The target was a DUF2778 domain-containing protein from Snodgrassella.

Target sequence: MTWTYSQRTGELKHNGRIITIGYAGRGLGYNKPEMEHLANIGPLPKGKYTIIELIESHRTTGKYSLRLLPASNNKMYGRSGFLIHGDNSKRNGTASHGCIILDLIYRKQMWKSNDRQIEVIE

Starting minibinder sequence: MSRAERRRIFERGLRRLDAVPASNASAAEKRRAYLQMNDLVRELGESDPEFALSQVEELGKRPAQ

Backbone model:
């Protein structure tokens, strides 16, 4: 069983069911698959990732961040360091430099499920 | 507001959200519905975190629509 995340809609699915909507990317790259190659602007690239680590406290992303390891065959455009983490206090679509932004309960759900595979799709 | 009342409000919100994928709502309207539910999830997660997590997990077990 795997998770899927849509770059364009922000839909997070588990077993085909929409669980919630987040976002990835910023400014002109906010939820834009066609900008996935642009570091710090576009969403994280399409492909398979493994959730390899829970970071309970992160200096820049706050609590309960999930570290993503891209599959070796992902086209990453030289981009790295992707997480799933929380929004900022403004909640105005500006917390992502490419990472997936999801609320805390959903990050807890993902980690506690033990389903470590997430596929980013358009 | 009591714990039971908060839980019932949340359950009603989940039932409304469950119907959204099959509805005639536009993509923007569907997105707004999920974002509104995120607000309820955050509020419940502060007051009743174990219940909030259990409900989100239960939603993930429902068949795709």
């Amino acid at each position: 069983m795997t998770w899927t995340y849509s770059q364009r809609t922000g839909e997070l699915k588990h077993n085909g069911r929409i669980i919630t909507i987040g976002y990835a990317g910023r400014g002109l790259g906010y939820n834009k698959p066609e900008m996935e190659h642009l570091a710090n602007i576009g969403p994280l690239p399409k492909g398979k990732y493994t959730i390899i680590e829970l970071i309970e406290s992160h200096r820049t992303t706050g609590k309960y961040s999930l570290r993503l390891l891209p599959a070796s065959n992902n086209k990453m455009y030289g981009r790295s360091g992707f997480l799933i983490h929380g929004d900022n206090s403004k909640r105005n679509g500006t917390a992502s430099h490419g990472c997936i932004i999801l609320d805390l309960i959903y990050r807890k759900q993902m980690w506690k499920s033990n389903d470590r595979q997430i596929e980013v799709i358009e | 507001m009591s714990r039971a009342e908060r839980r019932r409000i949340f359950e009603r919100g989940l039932r409304r959200l469950d119907a959204v994928p099959a509805s005639n709502a536009s993509a923007a309207e569907k997105r707004r519905a999920y974002l509104q539910m995120n607000d309820l999830v955050r509020e419940l997660g502060e007051s009743d975190p174990e219940f909030a997590l259990s409900q989100v997990e239960e939603l993930g077990k429902r068949p795709a629509q």

All structures and effects described here were computed from predicted models of the binding interface, and none was measured.

The first round put alanine in place of Gly60, in the binder's third helix, where the glycine only grazed the target's His14, Asn15, Ile19 and Gln109. Predicted binding was essentially unchanged, so the starting design remained the template, the best design so far and the basis for the next mutation. Ala60 made marginal contact with target Arg17, Ile19 and Gln109. Elsewhere, binder Asp18 lost its salt bridge to target Arg17, while binder Val41 and Leu53 lost contact with target Tyr106 and Lys108, respectively. The added methyl group apparently brought a small rearrangement with no net benefit.

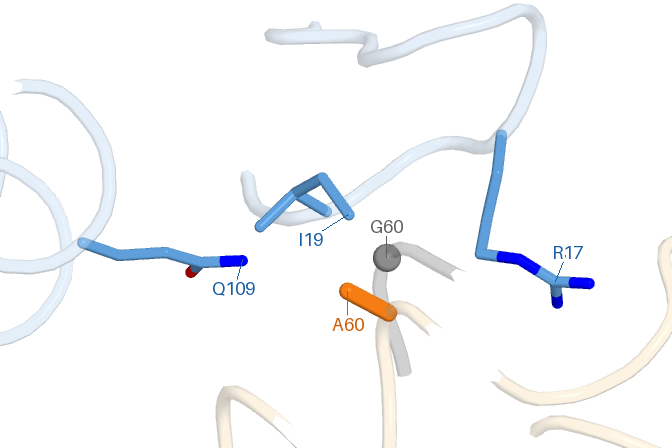
Alanine (orange) in place of Gly60 (gray), with target Arg17, Ile19 and Gln109 in blue. Dashes in these pictures mark polar contacts in a single prediction; the text goes by what most predictions agree on, which may be fewer bonds.

The second round placed serine in the first helix in place of Glu11, which had no stable contact with the target. The modelled interaction got stronger, and this variant became the template. Ser11 did not engage the target either, so the contacts offered no explanation, although removing a negative charge may have acted indirectly.

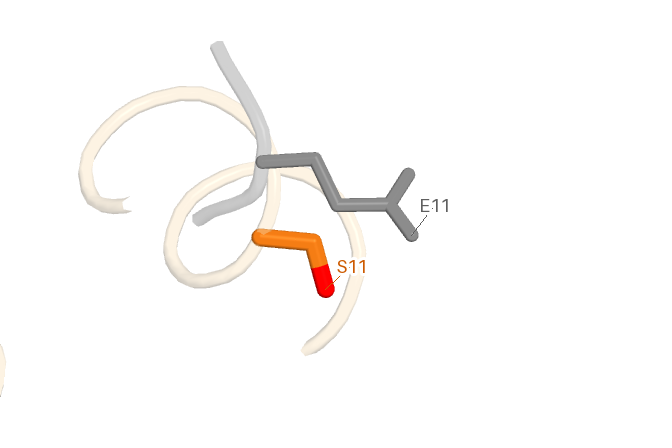
Serine in place of Glu11, with no target residue near enough to show.

Leucine in place of Val56 came next. This third-helix valine rested against Ile105, Tyr106 and Gln109 on a target helix. The variant underperformed the template in silico and was set aside. Leu56 kept the same partners and made a backbone hydrogen bond to Gln109, while binder Leu59 reached target Ile19 and the backbone of binder Gly60 bonded to target His14. Since these additions did not help, the longer side chain may have fitted the site less well than the compact valine.

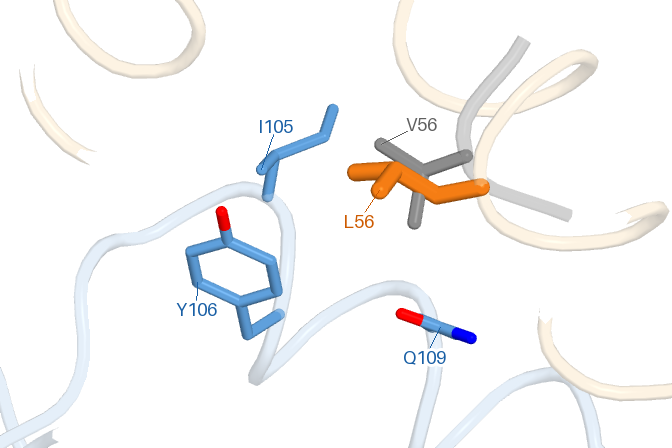
Leucine in place of Val56, beside target Ile105, Tyr106 and Gln109.

Round four tested tryptophan in place of Leu35, a second-helix residue lying against Ile21 on a target strand. The mutation was predicted to impair binding. Trp35 hydrogen-bonded to the Ile21 backbone and leaned on target Tyr23, and binder Pro21 and Tyr34 gained contact with target Ile18 and Thr20, respectively. However, binder Arg31 lost its hydrogen bond to the backbone of target Thr9, as did binder Asn38 to that of Ile21. Making room for the bulky ring probably cost more than its new contacts returned.

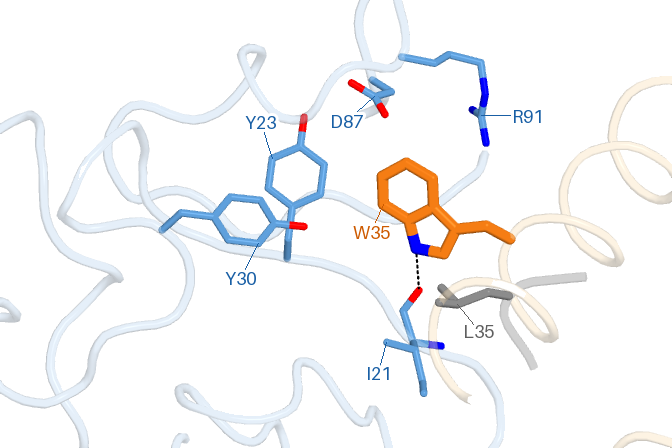
Tryptophan in place of Leu35, with target Ile21, Tyr23, Tyr30, Asp87 and Arg91.

In round five, the third helix received aspartate in place of Glu57, which had lightly brushed target Gln109 and Lys112. The modelled interaction got weaker. Asp57 retained only a faint contact with Gln109. Because aspartate carries the same charge on a shorter side chain, it may have held that charge too far from the positive Lys112, though such slight contacts were thin evidence.

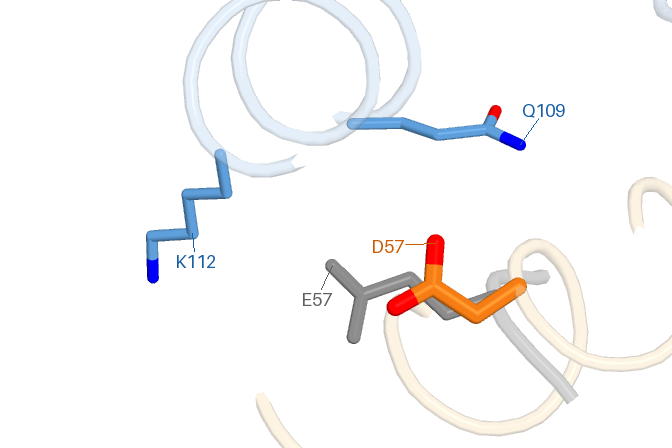
Aspartate in place of Glu57, near target Gln109 and Lys112.

The sixth round introduced methionine in place of Val41, through which the second helix met the hydrophobic side chains of target Ile105 and Tyr106. This was predicted to diminish binding. The variant could not be positioned reliably on the target, leaving its contacts unknown. As at position 56, a short, branched side chain seemed to suit this patch better than a longer one.

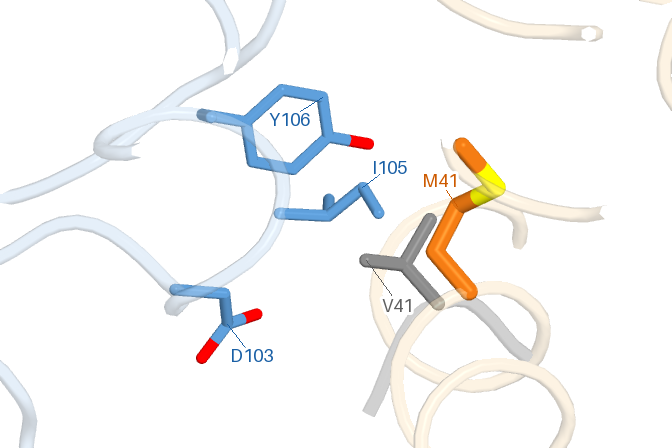
Methionine in place of Val41, with target Asp103, Ile105 and Tyr106.

Round seven examined valine in place of Asn38, also in the second helix. The asparagine formed hydrogen bonds with target Thr20 and the backbone of target Ile21. In silico, the variant underperformed the template by a wide margin, and no dependable binding arrangement emerged. A valine side chain cannot make hydrogen bonds, so the mutation likely deprived polar groups on the target strand of their partner.

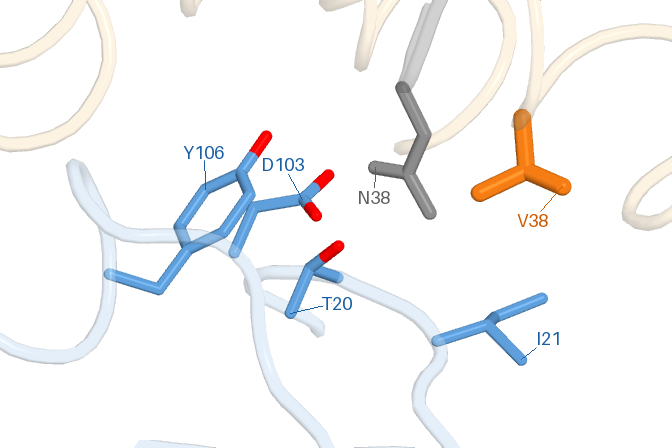
Valine in place of Asn38, with target Thr20, Ile21, Asp103 and Tyr106.

The eighth round moved to the binder's C-terminal loop, with glycine in place of Pro63, whose backbone was hydrogen-bonded to target Arg17. Predicted binding weakened. Gly63 lacked that bond and only skimmed the arginine. Proline restricts the backbone whereas glycine frees it, so the loop may no longer have been held in a shape suited to Arg17.

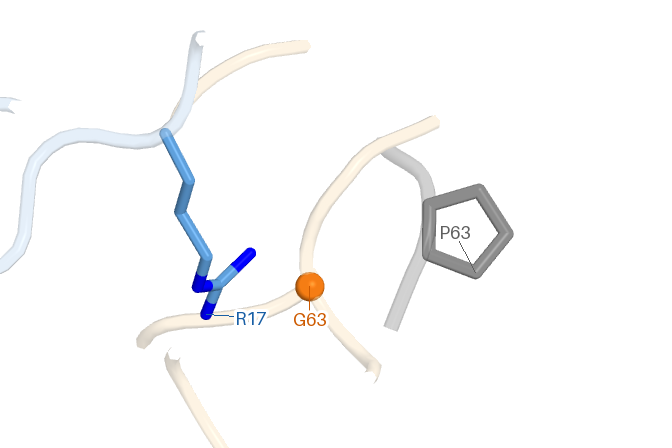
Glycine in place of Pro63 near target Arg17, with the old binder overlaid on the new pose.

Valine in place of Leu53 followed in round nine. From the third helix, the leucine nestled among target Ile105, Lys108, Gln109 and Lys112. The mutation was predicted to impair binding severely, and the model of the complex was too uncertain for contacts to be assigned. Valine was probably too short to cover Ile105 and the nonpolar stems of the neighbouring side chains, and it is also less favorable in a helix.

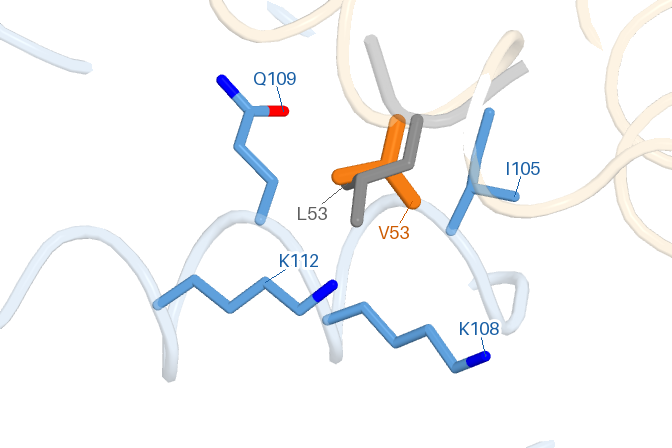
Valine in place of Leu53, with target Ile105, Lys108, Gln109 and Lys112.

Round ten put histidine in place of Val56, revisiting the binder residue seated against target Ile105, Tyr106 and Gln109. The modelled interaction got much weaker, with no trustworthy placement of the binder. Together with the leucine result, this suggested a site with little spare room, where a ring that was both larger and more polar fitted especially poorly.

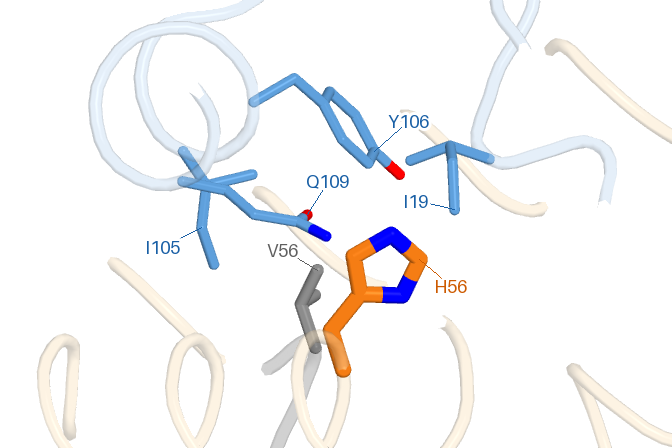
Histidine in place of Val56, with target Ile19, Ile105, Tyr106 and Gln109.

The eleventh round tested leucine in place of Arg62, a loop residue whose backbone hydrogen-bonded to target Arg17. The mutation was predicted to boost binding and joined Ser11 in the template. Leu62 lay against Arg17 instead of making the backbone bond, and binder Gln65 also came into contact with that residue. The gain plausibly came from removing a positive charge near the target arginine while offering nonpolar surface to its long side chain.

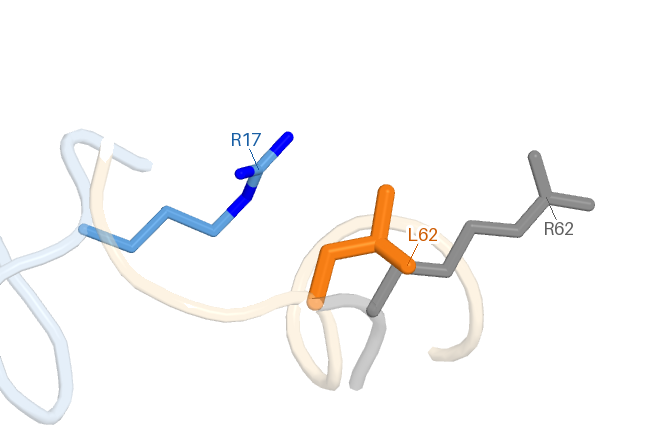
Leucine in place of Arg62, beside target Arg17.

Round twelve changed the same position, with aspartate in place of Leu62, which had been resting on target Arg17. This variant greatly underperformed the new template in silico, and its position on the target could not be established. Although a negative charge might be expected to complement arginine, the result suggested that nonpolar contact mattered more here than charge pairing.

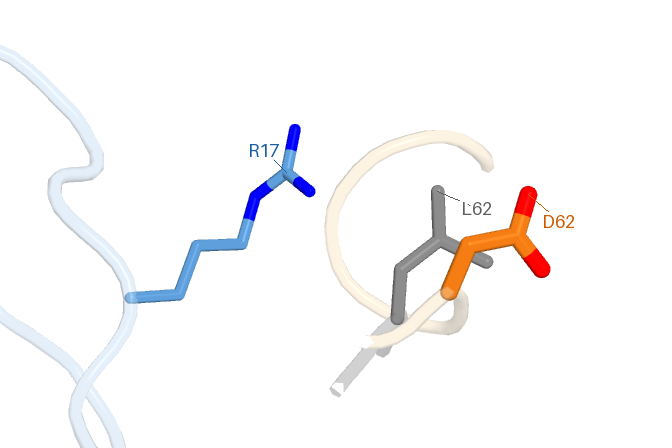
Aspartate in place of Leu62, beside target Arg17.

In round thirteen, the first helix carried lysine in place of Pro21, which in this template touched target Ile18. Predicted binding diminished sharply. Lys21 found no lasting partner. Binder Asn38 gained a hydrogen bond to target Tyr106, but the salt bridge from binder Asp18 to target Arg17 disappeared, as did the contacts of binder Val41 with target Tyr106 and binder Ala52 with target Ile105. Exchanging a compact nonpolar ring for a long charged chain may have shifted the way the whole binder sat.

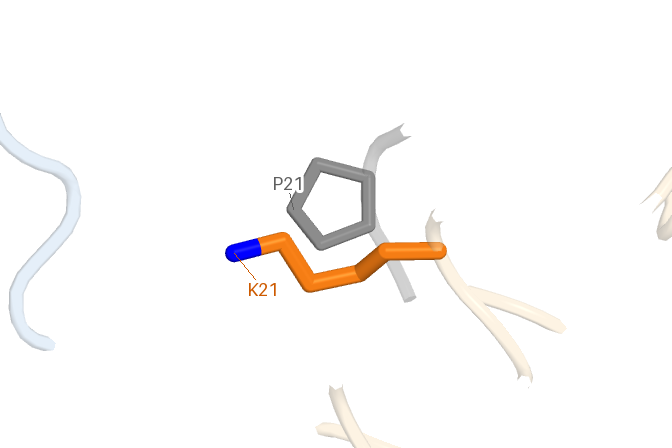
Lysine in place of Pro21, with the old binder overlaid on the new pose and no target residue near enough to show.

Round fourteen introduced aspartate in place of Leu59. This third-helix residue both pressed against target Arg17 and hydrogen-bonded to it through its backbone. The modelled interaction became far weaker, and the prediction gave no reliable picture of the complex. As at position 62, a short acidic side chain apparently could not replace leucine's nonpolar surface beside Arg17, and it may also have destabilized the helix.

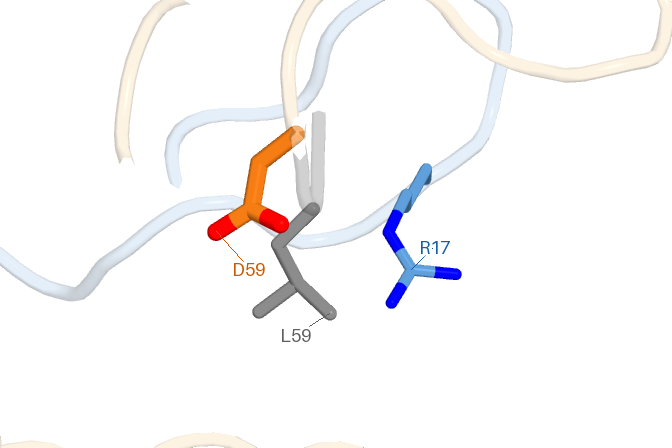
Aspartate in place of Leu59 near target Arg17, with the variant overlaid on the earlier design's pose.

Threonine in place of Pro49 was the mutation in round fifteen. The proline, early in the third helix, made only glancing contact with target Ile105. The change was predicted to impair binding, and the template was kept. Thr49 did settle against target Lys108, so the contacts did not account for the loss. Proline may have helped to define the start of the helix.

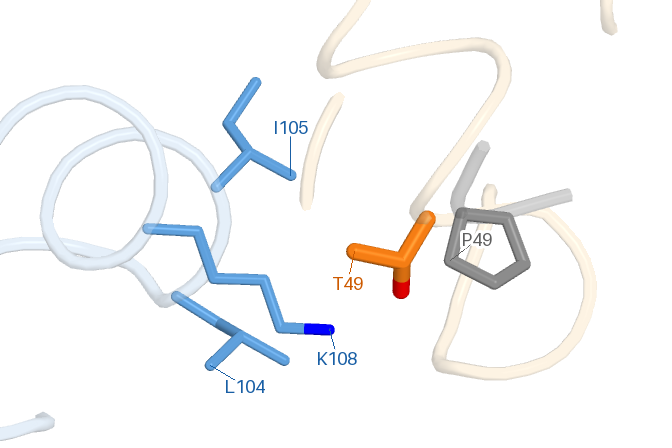
Threonine in place of Pro49, with target Leu104, Ile105 and Lys108.

Round sixteen put glycine in place of Phe10, a first-helix residue with no consistent target contact. The variant far outperformed the template in silico and replaced it. Gly10 likewise had no steady partner on the target, and binder Gln65 lost its contact with target Arg17, leaving the gain unexplained by the contacts. Removing the large ring might have altered how the binder's helices fitted together.

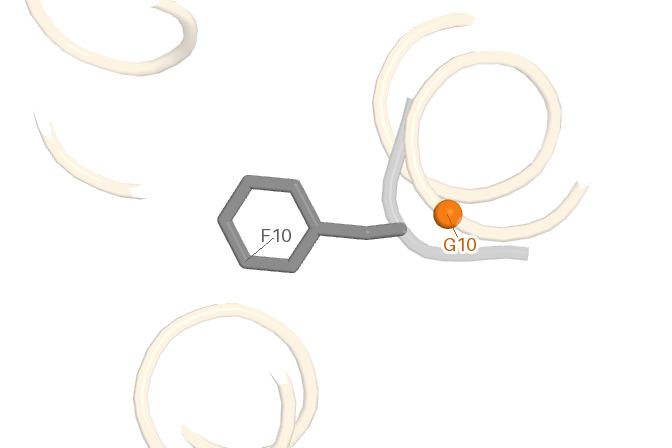
Glycine in place of Phe10, with no target residue close enough to appear.

The best design overall thus carried glycine in place of Phe10, serine in place of Glu11 and leucine in place of Arg62. Its interface was modelled with confidence, and its predicted binding was much stronger than that of the starting design.

Final sequence: MSRAERRRIGSRGLRRLDAVPASNASAAEKRRAYLQMNDLVRELGESDPEFALSQVEELGKLPAQ

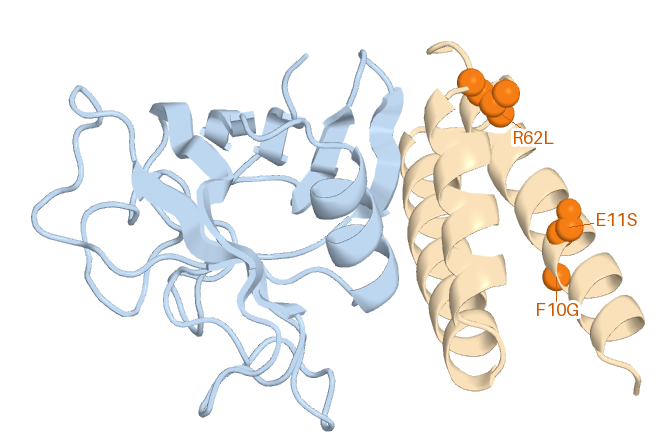
The final complex, with the target in pale blue, the binder in pale orange and the mutated residues Gly10, Ser11 and Leu62 as orange spheres.

Overall, the predictions favored a binder that covered the target helix around Ile105, Tyr106 and Gln109 with closely sized hydrophobic side chains: valine at binder positions 41 and 56 and leucine at 53, alongside Ala52. At the target strand bearing Thr20 and Ile21, they favored a hydrogen-bonding asparagine at binder position 38 and leucine over tryptophan at 35. Around target Arg17, they preferred leucine at binder positions 59 and 62 and proline at 63. The best model also retained salt bridges from binder Asp18 and Arg42 to target Arg17 and Asp103, respectively, and contacts from binder Arg31 and Tyr34 to target Ile21, although these binder residues, like Ala52, were never varied.

The predictions disfavored larger side chains at binder positions 35, 41 and 56, shorter ones at 53 and 57, a nonpolar replacement at 38, aspartate at 59 or 62, and the tested replacements of the prolines at 21, 49 and 63. Away from the interface, they favored the small residues glycine and serine at binder positions 10 and 11, for reasons the contacts did not reveal.